Q: The target is a BrnT family toxin from Eubacteriales.

Target sequence: MLFEWDDNKEKINIVKHGIDFSTAAHVFQDENRIEFFDEVHSEYEDRYITIGQINGIAIIVMVVYTERENAIRIISARKATNQERRMYYDCP

Starting nanobody, numbered sequentially: QVQLQESGGGLVQAGGSLRLSCAKSGRSSSKYFMGWFRQAPGKEREFVAAIGASFGSANYADSVKGRFTILRDKGMNTAYLQMNSLEPEDTAVYYCAASEGTFRRESNYDFWGQGTQVTVSS

Here is the predicted structure of the unmutated complex.
């Protein structure tokens, strides 16, 4: 799995949310991550959201991404809200 | 709005394999992720597997992990359930379902197929 991003978007994301995209990319190693369609931002290309854990630490992140031919393009990343964390830990 | 059609069910001997297919059609098909549920006689319908957009995003019920594999095409219009090492306890009607996310709860799934029977004999 290959990752790409806009370096300027990553700089903005670090200032705003404290997370770089190379760190955020680890969310895609979480087998238990939730993925869903980002309806609000999918006007011109399909965008997706994943909510997952990084490397088994107690931090749950929310990552907005799109698929490219051979890569996952990361658009933004932040800590999950309490509601998003509840979605992630929600059991049957 | 979204239509789902399962195929590939049937009768198989214990230890055998089957591959189920589900074709998704309708508007906004890229918005919906596909999953599989099953209902054995006298039991509630239960989650089997769901597949996401990114590689490696496949959730499985514990009872099928390691034996079943969910797959999809690039366009997310067809999902497959490869079922290996089948046991009599896997006998059920298998339903394809679609949701805006890779959720495990039946209540999160908006569209459902009619189901396909899988029977595993000893």
């Amino acid at each position: 799995m290959l990752f790409e991003w806009d370096d300027n978007k990553e700089k903005i994301n670090i200032v705003k949310h404290g997370i770089d995209f190379s760190t955020a990319a680890h969310v895609f190693q979480d087998e238990n991550r939730i993925e869903f369609f980002d309806e609000v931002h999918s006007e011109y290309e399909d965008r997706y959201i994943t909510i997952g854990q990084i490397n088994g630490i107690a931090i749950i992140v929310m990552v907005v991404y799109t698929e490219r031919e051979n890569a996952i393009r990361i658009i933004s990343a932040r800590k999950a809200t309490n509601q998003e964390r509840r979605m992630y830990y929600d059991c049957p | 709005q979204v239509q789902l059609q399962e195929s590939g069910g049937g009768l198989v001997q214990a230890g055998g394999s089957l591959r189920l297919s589900c074709a998704k059609s309708g508007r906004s098909s890229s918005k919906y992720f596909m999953g599989w549920f099953r209902q054995a006689p006298g039991k509630e319908r239960e989650f089997v597997a769901a597949i996401g957009a990114s590689f490696g995003s496949a959730n499985y019920a514990d009872s099928v992990k390691g034996r079943f594999t969910i797959l999809r095409d690039k366009g997310m219009n067809t999902a497959y359930l490869q079922m290996n090492s089948l046991e009599p306890e896997d006998t059920a009607v298998y339903y394809c379902a679609a949701s805006e996310g890779t959720f495990r709860r039946e209540s999160n799934y908006d569209f459902w197929g009619q189901g396909t029977q899988v029977t595993v004999s000893s």

A: All structures and outcomes here are computed predictions about the interface, not measurements.

Q: What happens with G52R in CDR2 and F103H in CDR3?

A: The pair ranks better and becomes the parent. G52 only grazed target E35, whereas arginine lies against target R33 and E35 and hydrogen-bonds to the backbone of E31 and R33, despite sharing R33's charge. Histidine keeps the phenylalanine's contact with target M87, trading I34 for F36. This round cannot divide the credit.

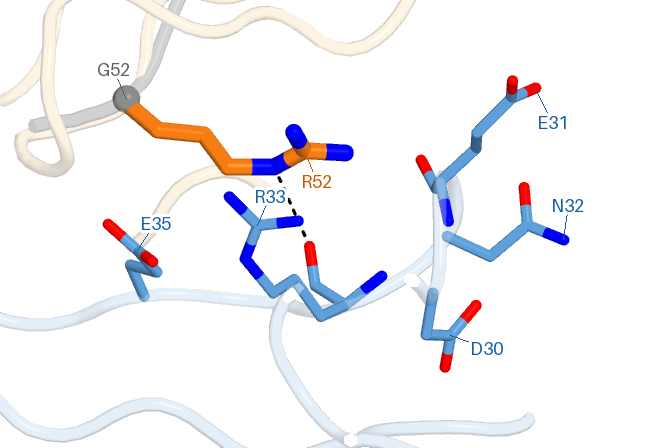
G52R near target E31, R33 and E35, with the old side chain gray, the new one orange and target residues blue. Here and below, any dashes link polar atoms that lie close in one sampled model; the text goes by what most predictions agree on, which may be fewer bonds.

Q: Next, G56D in CDR2, with E100R and N108Y in CDR3?

A: Together they are predicted to strengthen binding, and all are kept. E100 made little contact, but arginine forms a salt bridge with target E39, plausibly a better charge match. Y108 only brushes target M87, as the asparagine did D90, and position 56 has no steady partner either way.

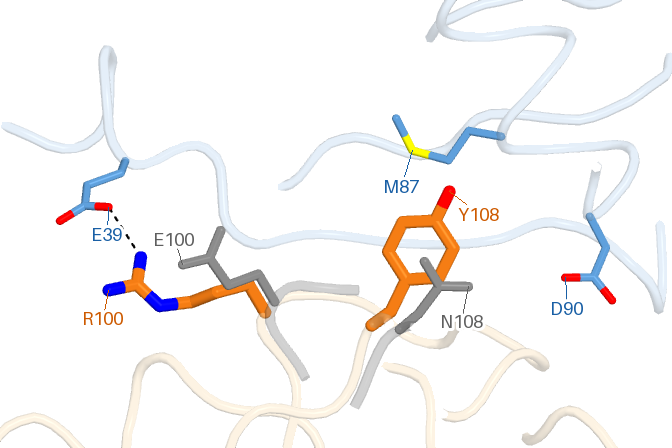
E100R and N108Y with target E39, M87 and D90.

Q: And reverting R52G alone?

A: It ranks worse, so R52 stays. Glycine gives up the bonds to the target's E31 and R33 backbone, and binder F55 loses hydrophobic contacts. The long side chain seems worth the nearby like charge.

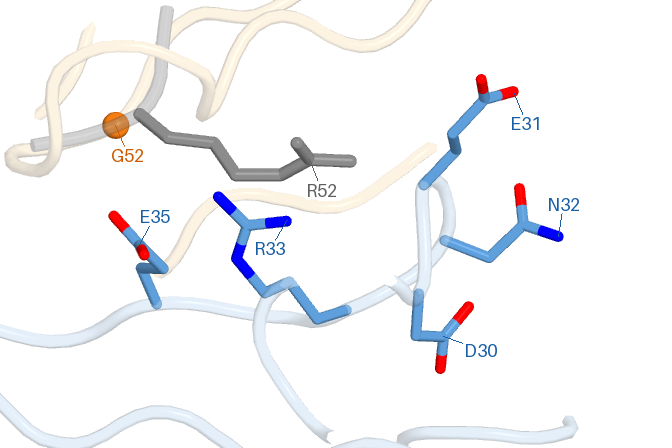
R52G beside target E31, R33 and E35.

Q: What about S54L in CDR2 with R104G in CDR3?

A: Predicted binding weakens sharply. S54 sat against target F28 and Y65, hydrogen-bonding to R33, E35 and Y65. Leucine keeps the packing and reaches E67 and I72, but makes none of those bonds. Glycine also drops R104's hydrogen bond to target N32, so either swap could contribute.

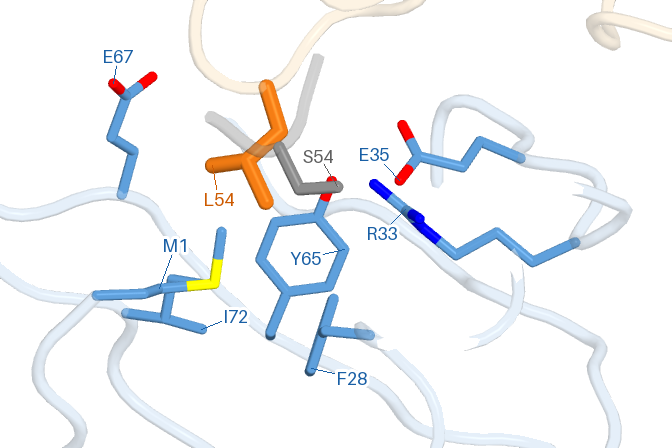
S54L among target F28, R33, E35 and Y65.

Q: How does S54Y do by itself?

A: It ranks far worse. Tyrosine rests on target Y65, E67 and I72 without serine's hydrogen bonds, and neighboring F55 leaves target M1, F3 and F28. The site probably needs a small polar side chain.

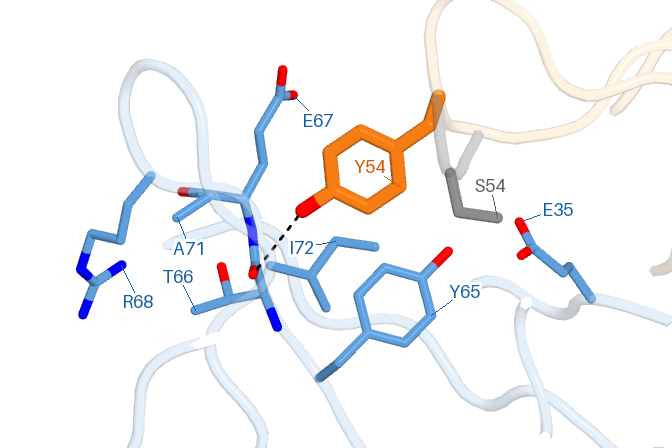
S54Y with target E35, Y65, E67 and I72.

Q: Suppose F33A in CDR1 joins R52G and A53V in CDR2?

A: That design ranks far worse. No reliable binding arrangement emerges, so the new contacts are unknown. In the parent, F33 covers target E35, F36, F37 and Y48, while A53 bonds through its backbone to E35. Removing the ring along with R52 may cost too much support.

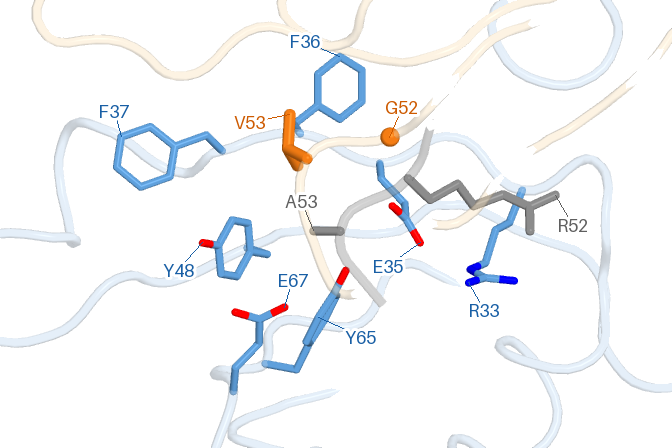
A53V and R52G near target R33, E35 and Y48.

Q: What does R104N do alone?

A: It is predicted to weaken binding. Asparagine settles against target C91 and P92 instead of bonding to N32, and binder H103 shifts its contacts. Arginine's longer reach may matter, and it stays.

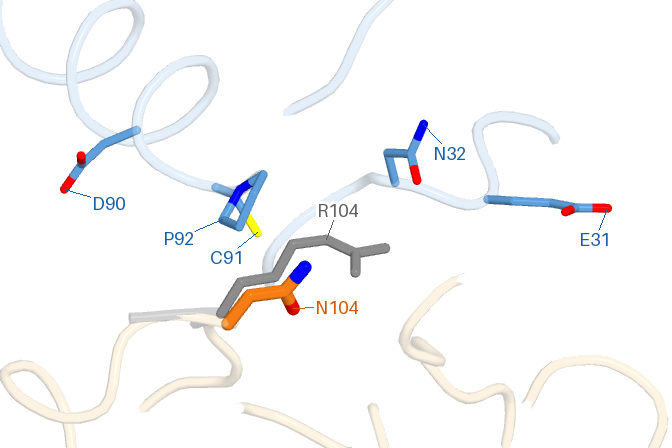
R104N with target N32, C91 and P92.

Q: Now K31R in CDR1, S54Q and T102R in CDR3?

A: The combination ranks far worse. The nanobody shifts on the target, and Q54 merely skims target E67, without serine's bonds. R31 moves the lysine's salt bridge from target E39 to D46. R102 keeps threonine's backbone pairing with target E35 and adds a salt bridge there, but sits near positive R33. New charge pairs apparently cannot offset the disruption.

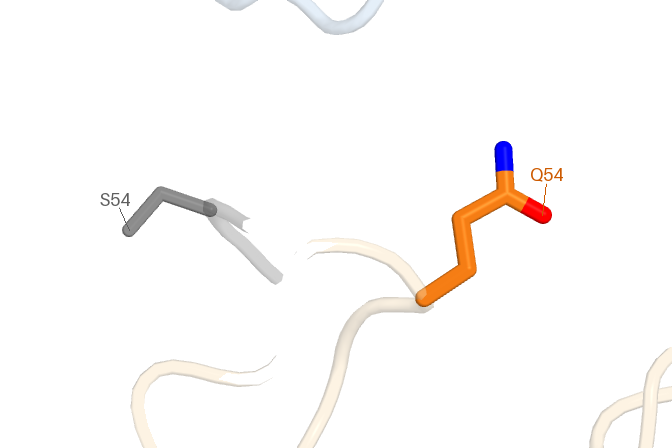
S54Q, with the old binder laid onto the new pose and no target residue close enough to draw.

Q: And S99G, in CDR3?

A: This one ranks better, giving a new parent. Neither residue steadily touches the target, so direct contacts don't explain it. Glycine may let the loop settle differently: binder H103 leaves target F36, gaining I34 and a hydrogen bond to the M87 backbone.

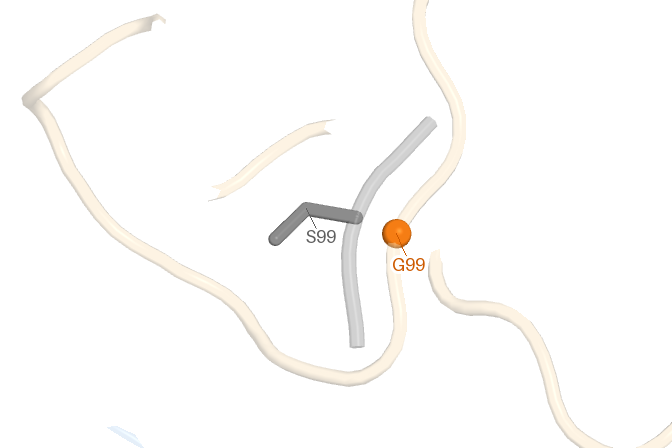
S99G, with no target residue close enough to draw.

Q: What comes of R52G with T102F?

A: A large weakening of binding is predicted. R52's backbone partners are lost again. F102 keeps the main-chain pairing with target E35 and leans on it, but lacks threonine's hydroxyl bond to that backbone. Binder S54 also loses its bond to target R33. Threonine's own share is not isolated.

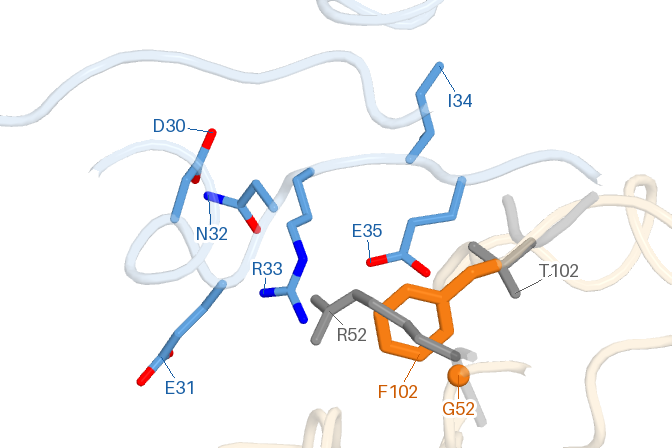
R52G and T102F along target E31, R33 and E35.

Q: How about Y108V?

A: On its own, it ranks far worse. In this parent, Y108 rests on target F36 and M87, while valine only just reaches I34. Binder R52 and A53 lose hydrogen bonds too, suggesting that the large ring helps seat the whole nanobody.

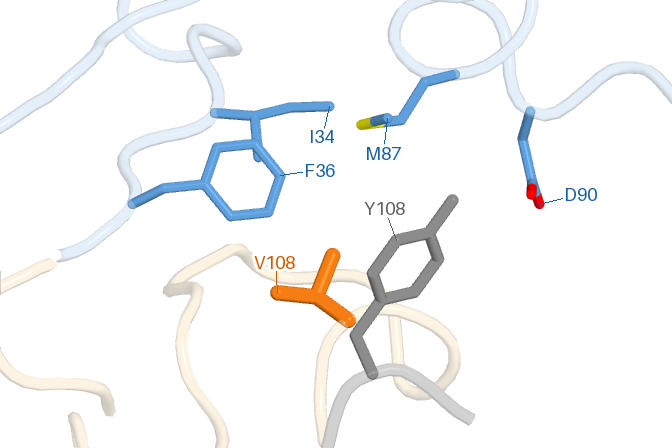
Y108V with target I34, F36 and M87.

Q: What if F33Y and CDR2's F55Y each add a hydroxyl?

A: Binding is predicted to weaken greatly. Y33 keeps target Y48 but loses F36 and F37. Y55 hydrogen-bonds to the target's I72 backbone but leaves M1 and F3. These hydrophobic patches may suit plain phenylalanine, though neither swap is tested alone.

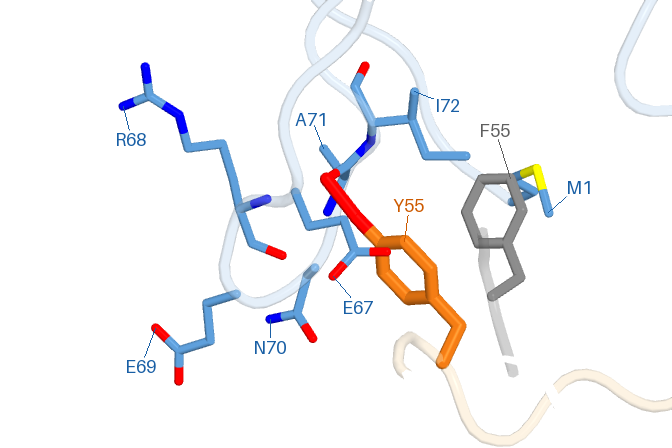
F55Y near target M1, E67 and I72.

Q: And F33A with A53P?

A: They rank far worse. A33 has no lasting contact where the ring covered target F36, F37 and Y48. Proline touches target E35 and Y48 but has no amide hydrogen to donate, and alanine's backbone bond to E35 disappears. Either loss could matter.

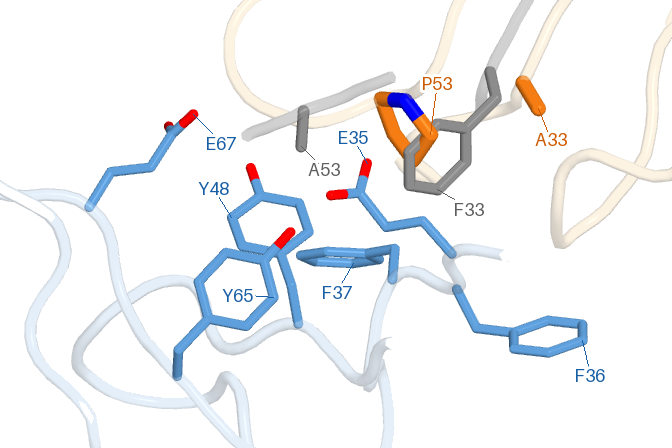
A53P and F33A with target E35, F36, F37 and Y48.

Q: What about A53G and S57Y in CDR2, plus G101A in CDR3?

A: The set ranks far below the parent. G53 keeps the backbone bond to target E35 but loses Y48. Y57 finds no stable partner, whereas serine bonded to target R33. A101 presses on target F36, which glycine hardly met, but that gain seemingly cannot cover the losses.

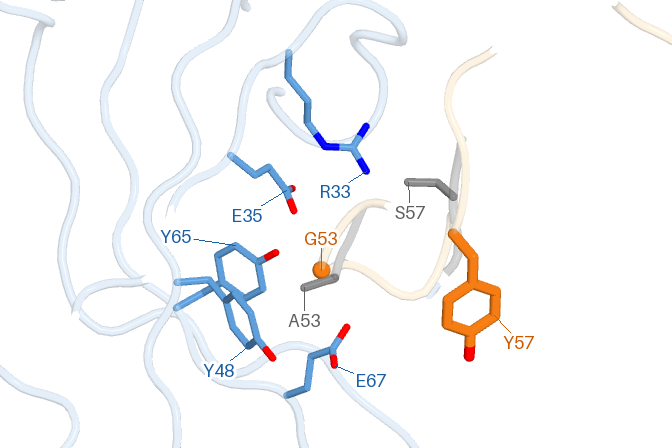
A53G and S57Y near target R33, E35 and Y48.

Q: How do F55L, H103W and CDR3's R105N fare?

A: They are predicted to weaken binding. Leucine keeps target M1 and I72 and adds a backbone bond to E67, but misses F3. Tryptophan spreads over target I34, F36 and M87 without histidine's hydrogen bond. N105 reduces arginine's salt bridge with target D90 to a neutral hydrogen bond and loses the C91 backbone. No single cause is isolated.

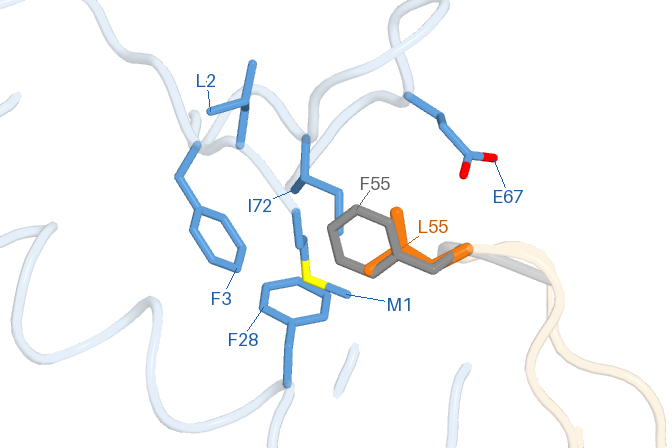
F55L among target M1, F3, E67 and I72.

Q: And R52G, S54I and T102G together?

A: The result ranks far worse. G52 is out of steady contact, and I54 lies on target Y48, Y65 and E67 without serine's bonds. G102 retains only the main-chain pairing with target E35. Each swap strips polar contacts from the same target stretch, which probably explains the drop.

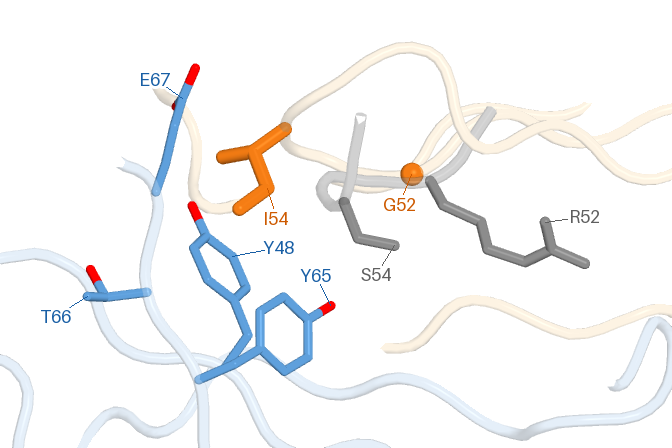
S54I and R52G near target Y48, Y65 and E67, with the old binder laid onto the new pose.

Q: Which design comes out best overall?

A: The parent from the S99G round, carrying G52R, G56D, S99G, E100R, F103H and N108Y. It ranks far better than the start, with a confidently predicted interface.

Final sequence: QVQLQESGGGLVQAGGSLRLSCAKSGRSSSKYFMGWFRQAPGKEREFVAAIRASFDSANYADSVKGRFTILRDKGMNTAYLQMNSLEPEDTAVYYCAAGRGTHRRESYYDFWGQGTQVTVSS

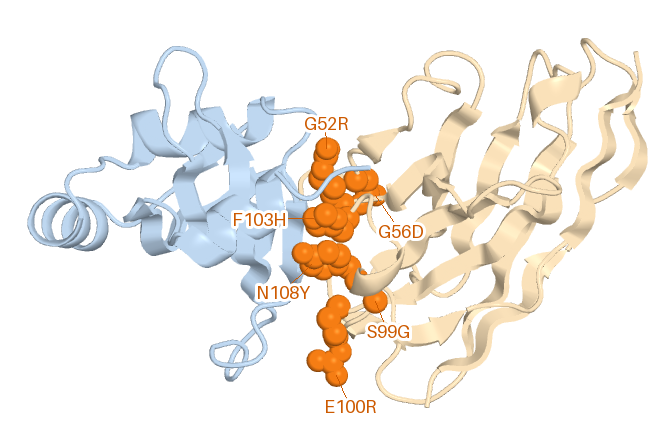
The final complex, with the target pale blue, the binder pale orange and side chains that differ from the start as orange spheres.

Q: What does this target want from a binder?

A: The predictions favor hydrogen bonds along the target's E31 to F37 stretch. On the binder, that means a long arginine at 52, a small serine at 54, and backbone bonds from A53, R100 and T102. They also favor rings on hydrophobic patches: binder Y108 on target F36 and M87, F33 on F36, F37 and Y48, and F55 on M1, F3 and I72. Positive binder residues suit the acidic edges, with K31 and R100 at target E39 and R105 at D90. Glycine is preferred to serine at 99, and arginine to asparagine at 104.

Single swaps argue most directly against bulk at 54 and against shrinking 52 or 108. Altering the phenylalanines at 33 and 55 or replacing A53 or T102 also looks unfavorable, though that evidence comes only from combined swaps.